User: I have two sequences to work from.
The target, the protein component of ribonuclease P from a Prevotellaceae bacterium: MATFTFRKPEHLCKQKEIEALFSAGSQSFTAYPLRATFKQVEPTTGPAVKVLLSVAKRRLHHAVDRNRAKRQLREAYRLQKHLLLQALPQDTAINIAFIWLAEKPIRSAKVMERMQTVLLRIADRVNHSNPAAAKPSEVAPHENEGCETV
The starting binder, a 78-residue minibinder: NEELRRIARELEAEQEILAREYDTVDKYYKEFKALAKELGLPKGAAERVLKRLRDTMEYLAEQARKVFDRIEEVEALL

Predicted structure:
Amino acid sequence: MATFTFRKPEHLCKQKEIEALFSAGSQSFTAYPLRATFKQVEPTTGPAVKVLLSVAKRRLHHAVDRNRAKRQLREAYRLQKHLLLQALPQDTAINIAFIWLAEKPIRSAKVMERMQTVLLRIADRVNHSNPAAAKPSEVAPHENEGCETV
Amino acid sequence: NEELRRIARELEAEQEILAREYDTVDKYYKEFKALAKELGLPKGAAERVLKRLRDTMEYLAEQARKVFDRIEEVEALL
């Protein structure tokens, strides 16, 4: 069973999609030392969520530190992505970049904690921004007093 | 340890404020950059505004880093 995986189709790698993610129309949530920038996109036959992990050289000078941070982000997302995927409205697709902001290594437990924070905030935002595709729930009150149909 | 937990909660609240301010300035940066391109604003004038927004974000990021380090210090004492 492929639970808690992070397979290649889930990777955001197309240049135009990456550029769009860092342009106007995207949204961001910061939970230091992480930042999530995300944008709702047209659904495809692939995964509902595609992810880019970004650790810049200006943040962590040594490649070994950047590689460790990327592994921490990957593991944190892989183990917790269900918090977002299970909450997504039907026919909703999003692209996300997780961005490392710290200029030092961070404990894995803290990376896990902050990843959970941003994933839950993204799930909440997507549900409030797309009510037509959300699960059936209470909608704004509109009282059609009659139940008559033609 | 009750006092330390209170201090940590206050630091977490401060970090949330800084994070929301950072996200807000980033939104303005992206919107202004797109608008400047759409309107064809002079590059020098547009870049001066963009630099000020970037400088503000750098300041907020530095404050968030300091608060985060304090949170880690307090949590290490618990």
Where do they meet?

Expert: The target is the protein half of an enzyme that trims precursor tRNAs. Two binder helices lie against it. On helix 1, the binder's Asp23 hydrogen-bonds to the target's Thr30 and pairs with Arg35, as does Asp26, while Lys30 reaches Ser23 and Ser26. On helix 2, the binder's Phe68 sits among the target's Tyr32, Pro33, Ile106 and Lys110, and Asp69, Glu72 and Glu75 face Lys104, Arg107 and Lys110. So the site is a greasy patch around Tyr32 with a strongly basic rim. None of these binders has been made or tried in a lab: the structures and the effects on binding are all computed.

User: Take A19G first. Ala19 is on helix 1 and rests on the target's Thr30. What does losing its methyl group do?

Expert: Predicted binding is stronger, so Gly19 enters the template. The direct contact doesn't account for it: Gly19 hardly reaches Thr30, and the model also drops the salt bridges from Asp23 to Arg35 and from Glu72 to Arg107. The gain is clear in the prediction, but its cause isn't visible in the contacts.

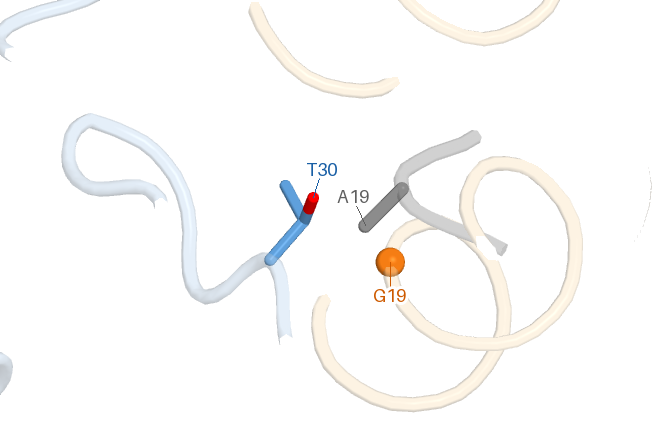
A19G beside the target's Thr30, with the old side chain in gray, the new one in orange and the target in blue. Dashes in these pictures mark polar contacts in a single prediction; the discussion ignores those that don't recur across predictions.

User: On that template, F68V. Phe68 is the helix 2 residue among Tyr32, Pro33, Ile106 and Lys110. Is valine enough there?

Expert: It isn't, according to the model: predicted binding is much weaker, and the template keeps Phe68. With valine, the prediction no longer settles on a reliable way for the two proteins to dock. Valine is nonpolar too, but smaller and without an aromatic ring, so it probably fills too little of this patch.

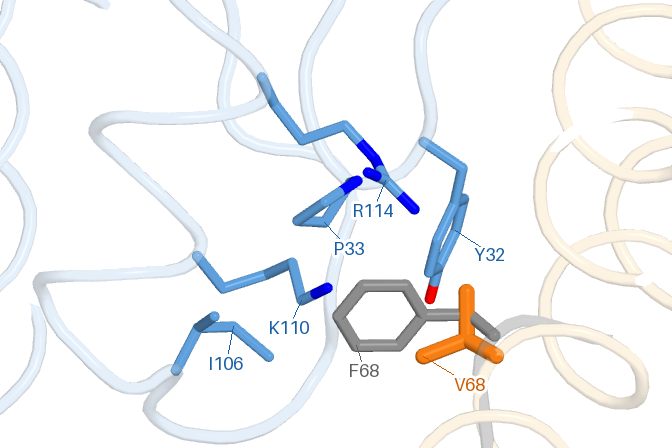
F68V laid onto the earlier design's pose, near the target's Tyr32, Pro33, Ile106, Lys110 and Arg114.

User: Next is A64M. Ala64 is one helical turn before Phe68 and touches the target's Tyr32. What does a longer side chain do?

Expert: This mutation makes predicted binding stronger, and Met64 joins Gly19 in the template. Met64 keeps the contact with Tyr32 and adds one with Thr30. Its long, nonpolar side chain likely covers more of the surface than alanine's single methyl. On helix 1, Asp23 regains its salt bridge with Arg35, and Asp26 rests on that arginine again.

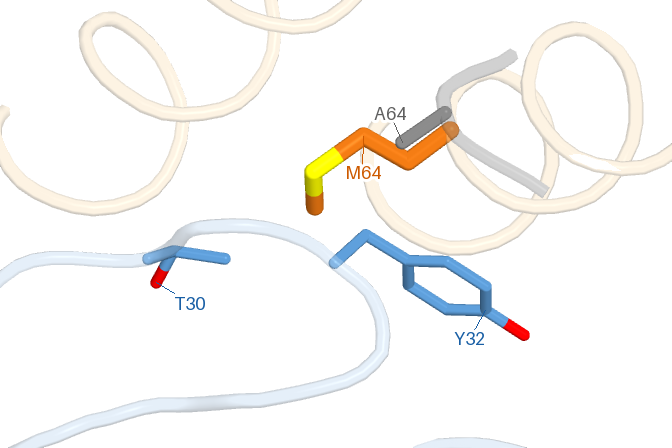
A64M beside the target's Thr30 and Tyr32.

User: Now R20E. The binder's Arg20, on helix 1, is close to the target's Arg121, so like charges face each other. Does reversing the charge matter?

Expert: Hardly: predicted binding is about the same, and Arg20 stays. The repulsion goes, but Glu20 makes no steady contact in its place, so no new salt bridge appears. That fits a position at the margin of the interface.

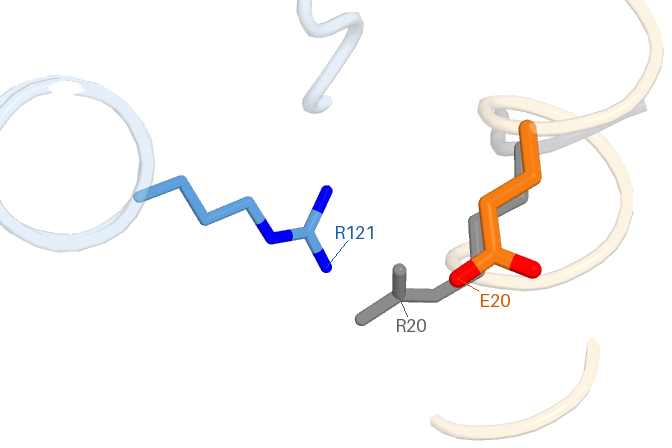
R20E near the target's Arg121.

User: E75R is the next step. Glu75 is near the end of helix 2, paired with the target's Arg107 and Lys110. What happens with arginine?

Expert: Predicted binding is weaker, so the template is unchanged. Two salt bridges are replaced by a positive charge facing Lys110, and repulsion there is a plausible reason. The whole pose also shifts: Asp23 gives up its salt bridge with Arg35 for a hydrogen bond to Ser28, and Phe68 loses touch with Pro33. Glu58 gains a salt bridge with Arg59, but the sum is still unfavorable.

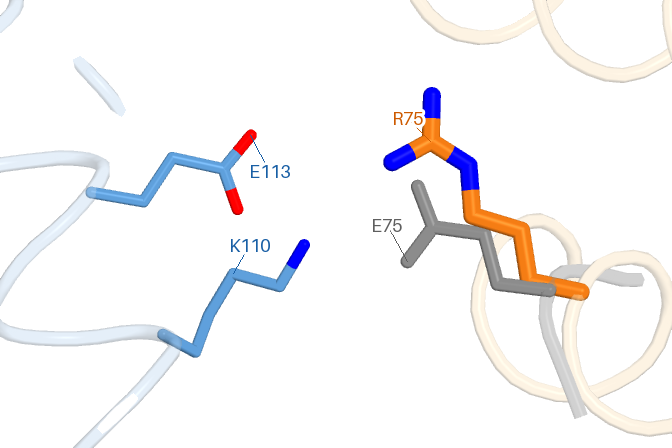
E75R, with the old binder laid onto the new pose, near the target's Lys110 and Glu113.

User: What about E72I? In the template, Glu72 on helix 2 forms a salt bridge with the target's Lys104.

Expert: There is no real change in predicted binding, and the template keeps Glu72. The salt bridge disappears, and Ile72 only grazes Arg107 and Lys110. The model therefore doesn't seem to depend on that one ionic pair, perhaps because other acidic residues remain nearby.

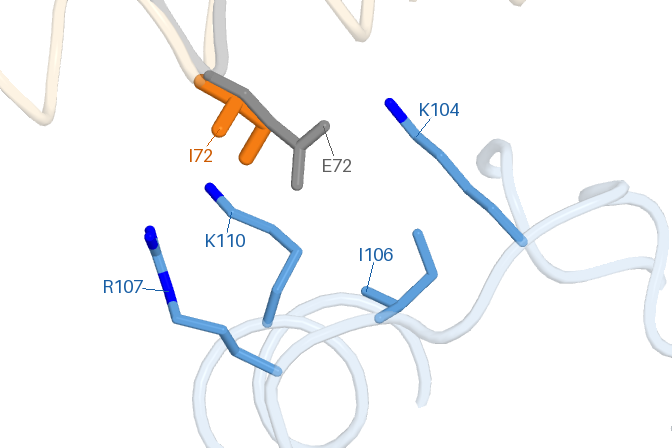
E72I near the target's Lys104, Ile106, Arg107 and Lys110.

User: Then E72Q, at the same position. Glutamine has nearly the shape of glutamate but no charge.

Expert: Here predicted binding is weaker, and Glu72 stays. Gln72 has only a faint contact with Lys104 where the salt bridge was. It's tempting to blame the lost charge, but isoleucine loses it too at no cost. The contacts don't explain why the two differ.

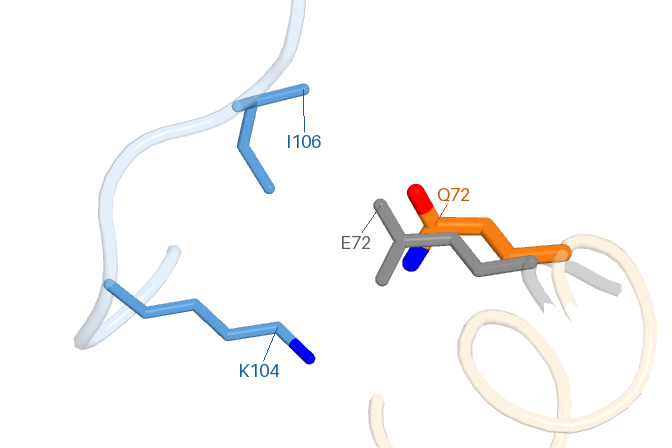
E72Q near the target's Lys104 and Ile106.

User: Consider R65M. Arg65 is next to Met64 on helix 2 and lies against the target's Tyr32.

Expert: The prediction barely moves, so Arg65 remains. Met65 rests on Tyr32 just as the arginine did, which suggests that the contact doesn't need a charge. Nearby, Glu72 changes partner from Lys104 to Arg107, one basic residue for another.

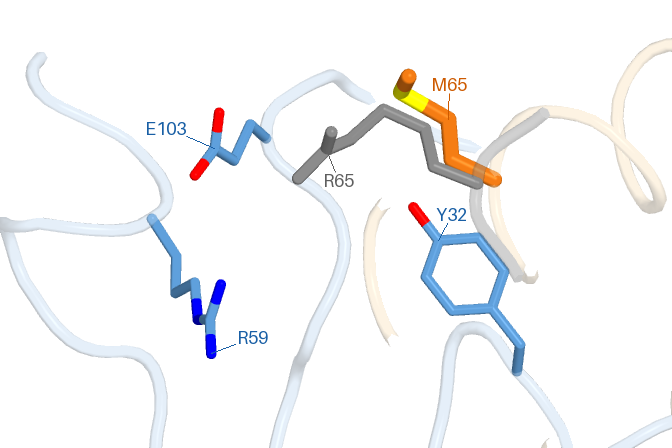
R65M near the target's Tyr32, Arg59 and Glu103.

User: F68V comes up again, this time on the template with Gly19 and Met64. Does the new background alter the answer?

Expert: No, predicted binding is much weaker here as well, and Phe68 stays. Once more the model finds no dependable docked arrangement. The extra reach of Met64 evidently doesn't make up for the missing ring, so the need for a large aromatic side chain looks like a feature of the site and not of one background.

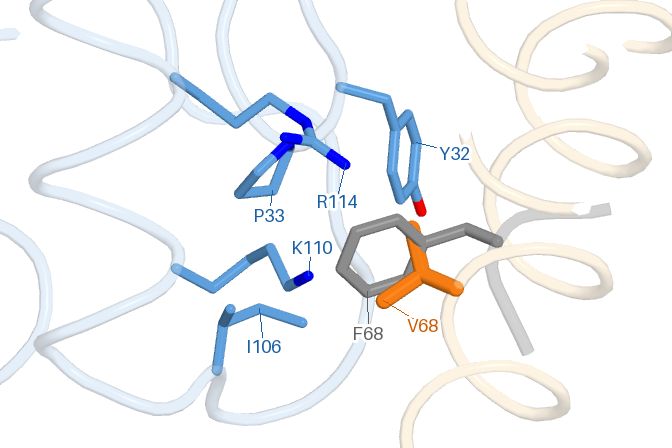
F68V on the newer template, near the target's Tyr32, Pro33, Ile106, Lys110 and Arg114.

User: Back to helix 1 with G19N. Gly19 hardly reaches Thr30, whereas asparagine could form hydrogen bonds.

Expert: Predicted binding stays level, so glycine is kept. Asn19 does make contacts: it rests on Thr30 and Ala31 and hydrogen-bonds to the backbone of Tyr32. Meanwhile, Asp23 loses contact with Ser28, Asp26 with Arg35 and Lys30 with Ala24. Those losses may cancel the local gain.

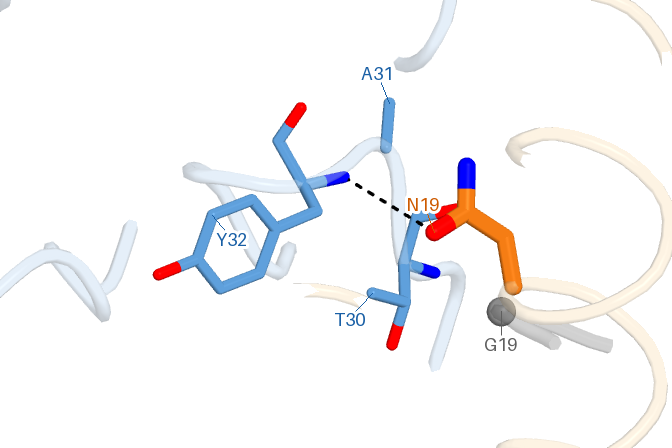
G19N near the target's Thr30, Ala31 and Tyr32.

User: R20L is next. It removes the charge near the target's Arg121 and puts a greasy side chain there.

Expert: That mutation leaves predicted binding much weaker, and Arg20 is retained. The model can't place the variant on the target with any confidence. Since glutamate is tolerated here, the positive charge can't be what matters. A charged, water-friendly side chain of either sign seems acceptable where leucine isn't, though the contacts don't show why the penalty is so large.

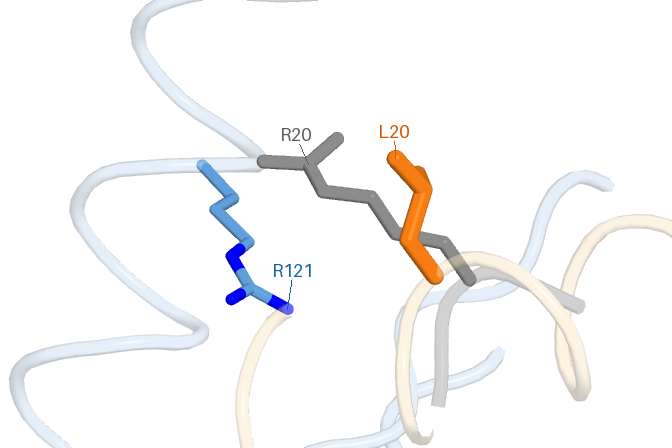
R20L laid onto the earlier design's pose, near the target's Arg121.

User: Try E75G, which removes the side chain of Glu75 altogether.

Expert: Little changes in predicted binding, and the template keeps Glu75. Gly75 makes no steady contact, but Glu72 now pairs with Arg107 and Lys110 instead of Lys104, which may compensate. Set beside E75R, this suggests that losing the negative charge is tolerable, while putting a positive one in its place is not.

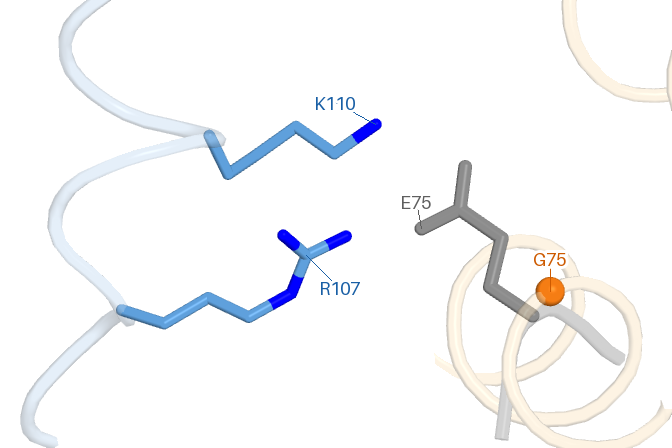
E75G near the target's Arg107 and Lys110.

User: And M64S? Met64 currently touches the target's Thr30 and Tyr32.

Expert: Predicted binding drops sharply, and Met64 stays. Ser64 still touches Tyr32 but no longer Thr30, and Lys30 loses its contact with Ala24. Gln15 gains a hydrogen bond to Arg114, without rescuing the design. A short, polar side chain is probably a poor match for this spot beside the tyrosine.

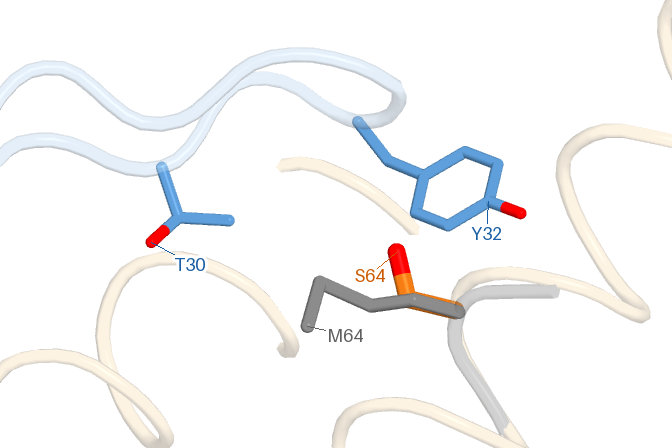
M64S near the target's Thr30 and Tyr32.

User: K30I concerns the far end of helix 1. Lys30 touches the target's Ser23 and Ala24 and hydrogen-bonds to Ser26, but it's also close to Arg35.

Expert: The model gives weaker binding, so Lys30 is kept. Ile30 makes no steady contact with the target. It does away with the like charge near Arg35, but it can't replace the hydrogen bond to Ser26, and that loss likely counts for more.

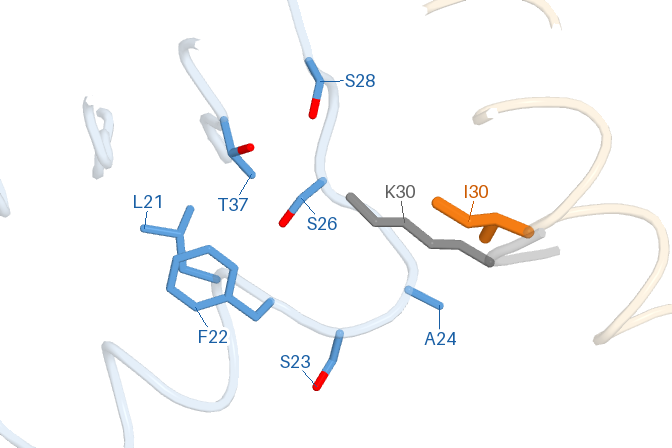
K30I near the target's Leu21, Phe22, Ser23, Ala24, Ser26, Ser28 and Thr37.

User: M64R keeps a long side chain at position 64 but gives it a positive charge.

Expert: Length alone doesn't suffice: predicted binding is much weaker, and the template still carries Met64. No trustworthy docked pose comes out. With serine also failing here in the model, the position appears to favor a side chain that is both long and nonpolar. A positive charge is also an unpromising addition to a site this basic.

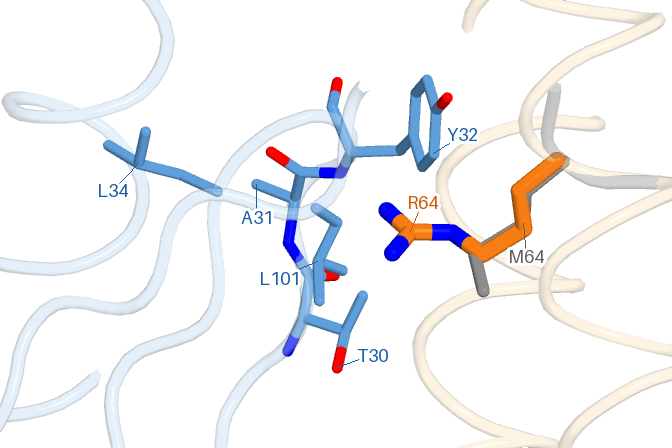
M64R laid onto the earlier design's pose, near the target's Thr30, Ala31, Tyr32, Leu34 and Leu101.

User: E12D is a subtle one. Glu12, early in helix 1, pairs with the target's Lys110 and Arg114 and is close to Glu113.

Expert: Predicted binding holds steady, and Glu12 remains. Asp12 has the same charge on a shorter side chain, and it only just reaches Arg114, so both salt bridges are gone. Their loss makes no visible difference, which suggests that they contribute little.

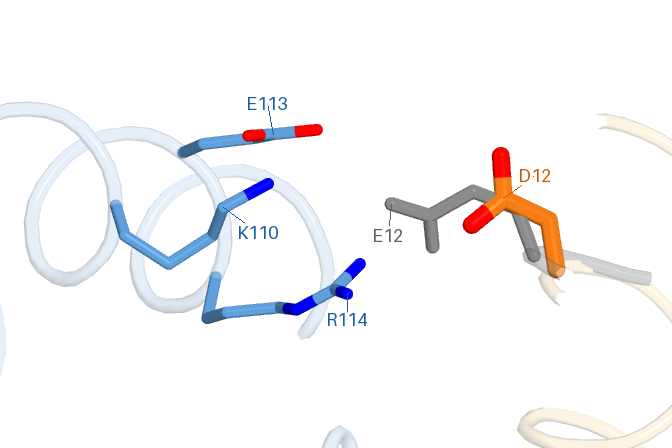
E12D near the target's Lys110, Glu113 and Arg114.

User: G19Y puts a large aromatic ring where glycine now faces Thr30.

Expert: The result is much weaker predicted binding, so Gly19 stays. The model loses its confident pose. Asparagine fits at this position without harm, so the likely problem is tyrosine's bulk, where the helix runs close to the target.

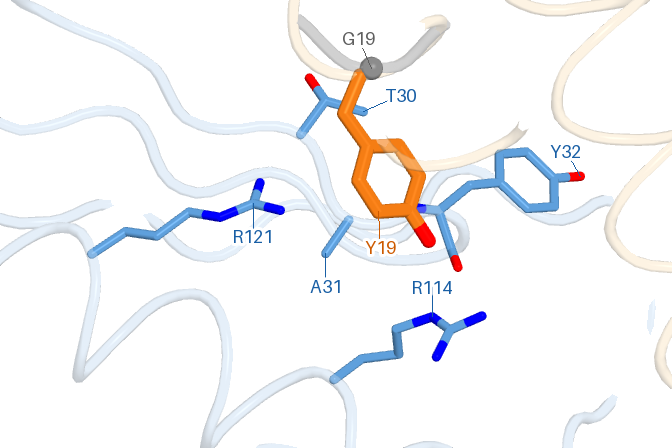
G19Y laid onto the earlier design's pose, near the target's Thr30, Ala31, Tyr32, Arg114 and Arg121.

User: Now A61V. Ala61 is one turn before Met64 on helix 2 and only grazes the target's Tyr32.

Expert: Predicted binding is stronger, and Val61 enters the template. Val61 rests on both Tyr32 and Leu101, and its larger nonpolar side chain probably extends the greasy contact. Elsewhere the changes are mixed: Asp23 swaps its salt bridge with Arg35 for a hydrogen bond to Ser28, Lys30 reaches Phe22, and Glu58 pairs with Arg58.

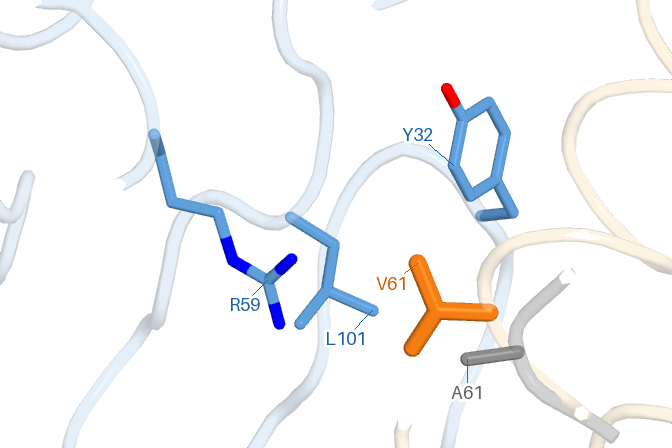
A61V near the target's Tyr32, Arg59 and Leu101.

User: Which design comes out best overall?

Expert: The one carrying A19G, A64M and A61V together. Its predicted binding is much stronger than the starting design's, and the model is confident of its interface.
The final sequence: NEELRRIARELEAEQEILGREYDTVDKYYKEFKALAKELGLPKGAAERVLKRLRDTMEYLVEQMRKVFDRIEEVEALL

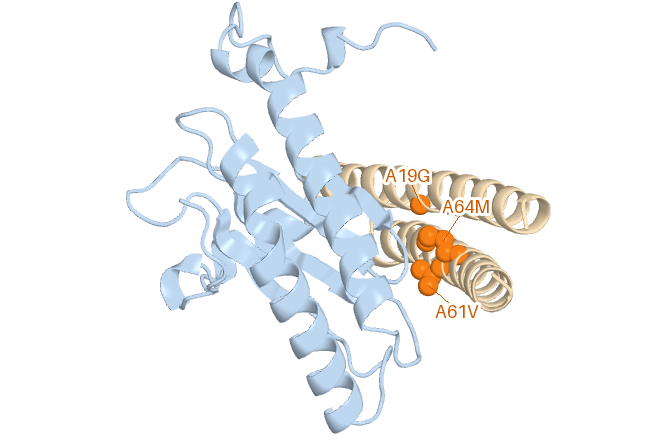
The whole final complex, with the target in pale blue, the binder in pale orange and the side chains that differ from the start as orange spheres.

User: So what does this target want from a binder?

Expert: Above all, the predictions favor a nonpolar strip on helix 2 against Tyr32 and its neighbors. Position 68 needs a large aromatic: phenylalanine holds Tyr32, Pro33 and Ile106, and valine fails on both templates. Position 64 wants a long, nonpolar side chain: methionine beats alanine, while serine and arginine do badly. Valine beats alanine at 61, the only comparison there. Position 65 is more forgiving, since arginine and methionine both lie on Tyr32.

On helix 1, position 19 should stay small. Glycine is preferred to alanine, asparagine is tolerated and tyrosine is not. Lysine suits position 30, where it reaches Ser23, Ala24 and Ser26. At 20, either charge is accepted but leucine isn't.

The basic rim, with Lys104, Arg107 and Lys110, calls for acidic residues, but no single one tested proves essential. Glu12 can be shortened and Glu75 removed at little cost, though arginine at 75 hurts. Position 72 is unresolved, because isoleucine is tolerated and glutamine is not. Asp23, Asp26 and Asp69 make polar contacts in the final model, but they were never varied, so their importance is open.

What to avoid, then, is a smaller residue at 68, a polar or charged one at 64, bulk at 19, and added positive charge facing the basic rim.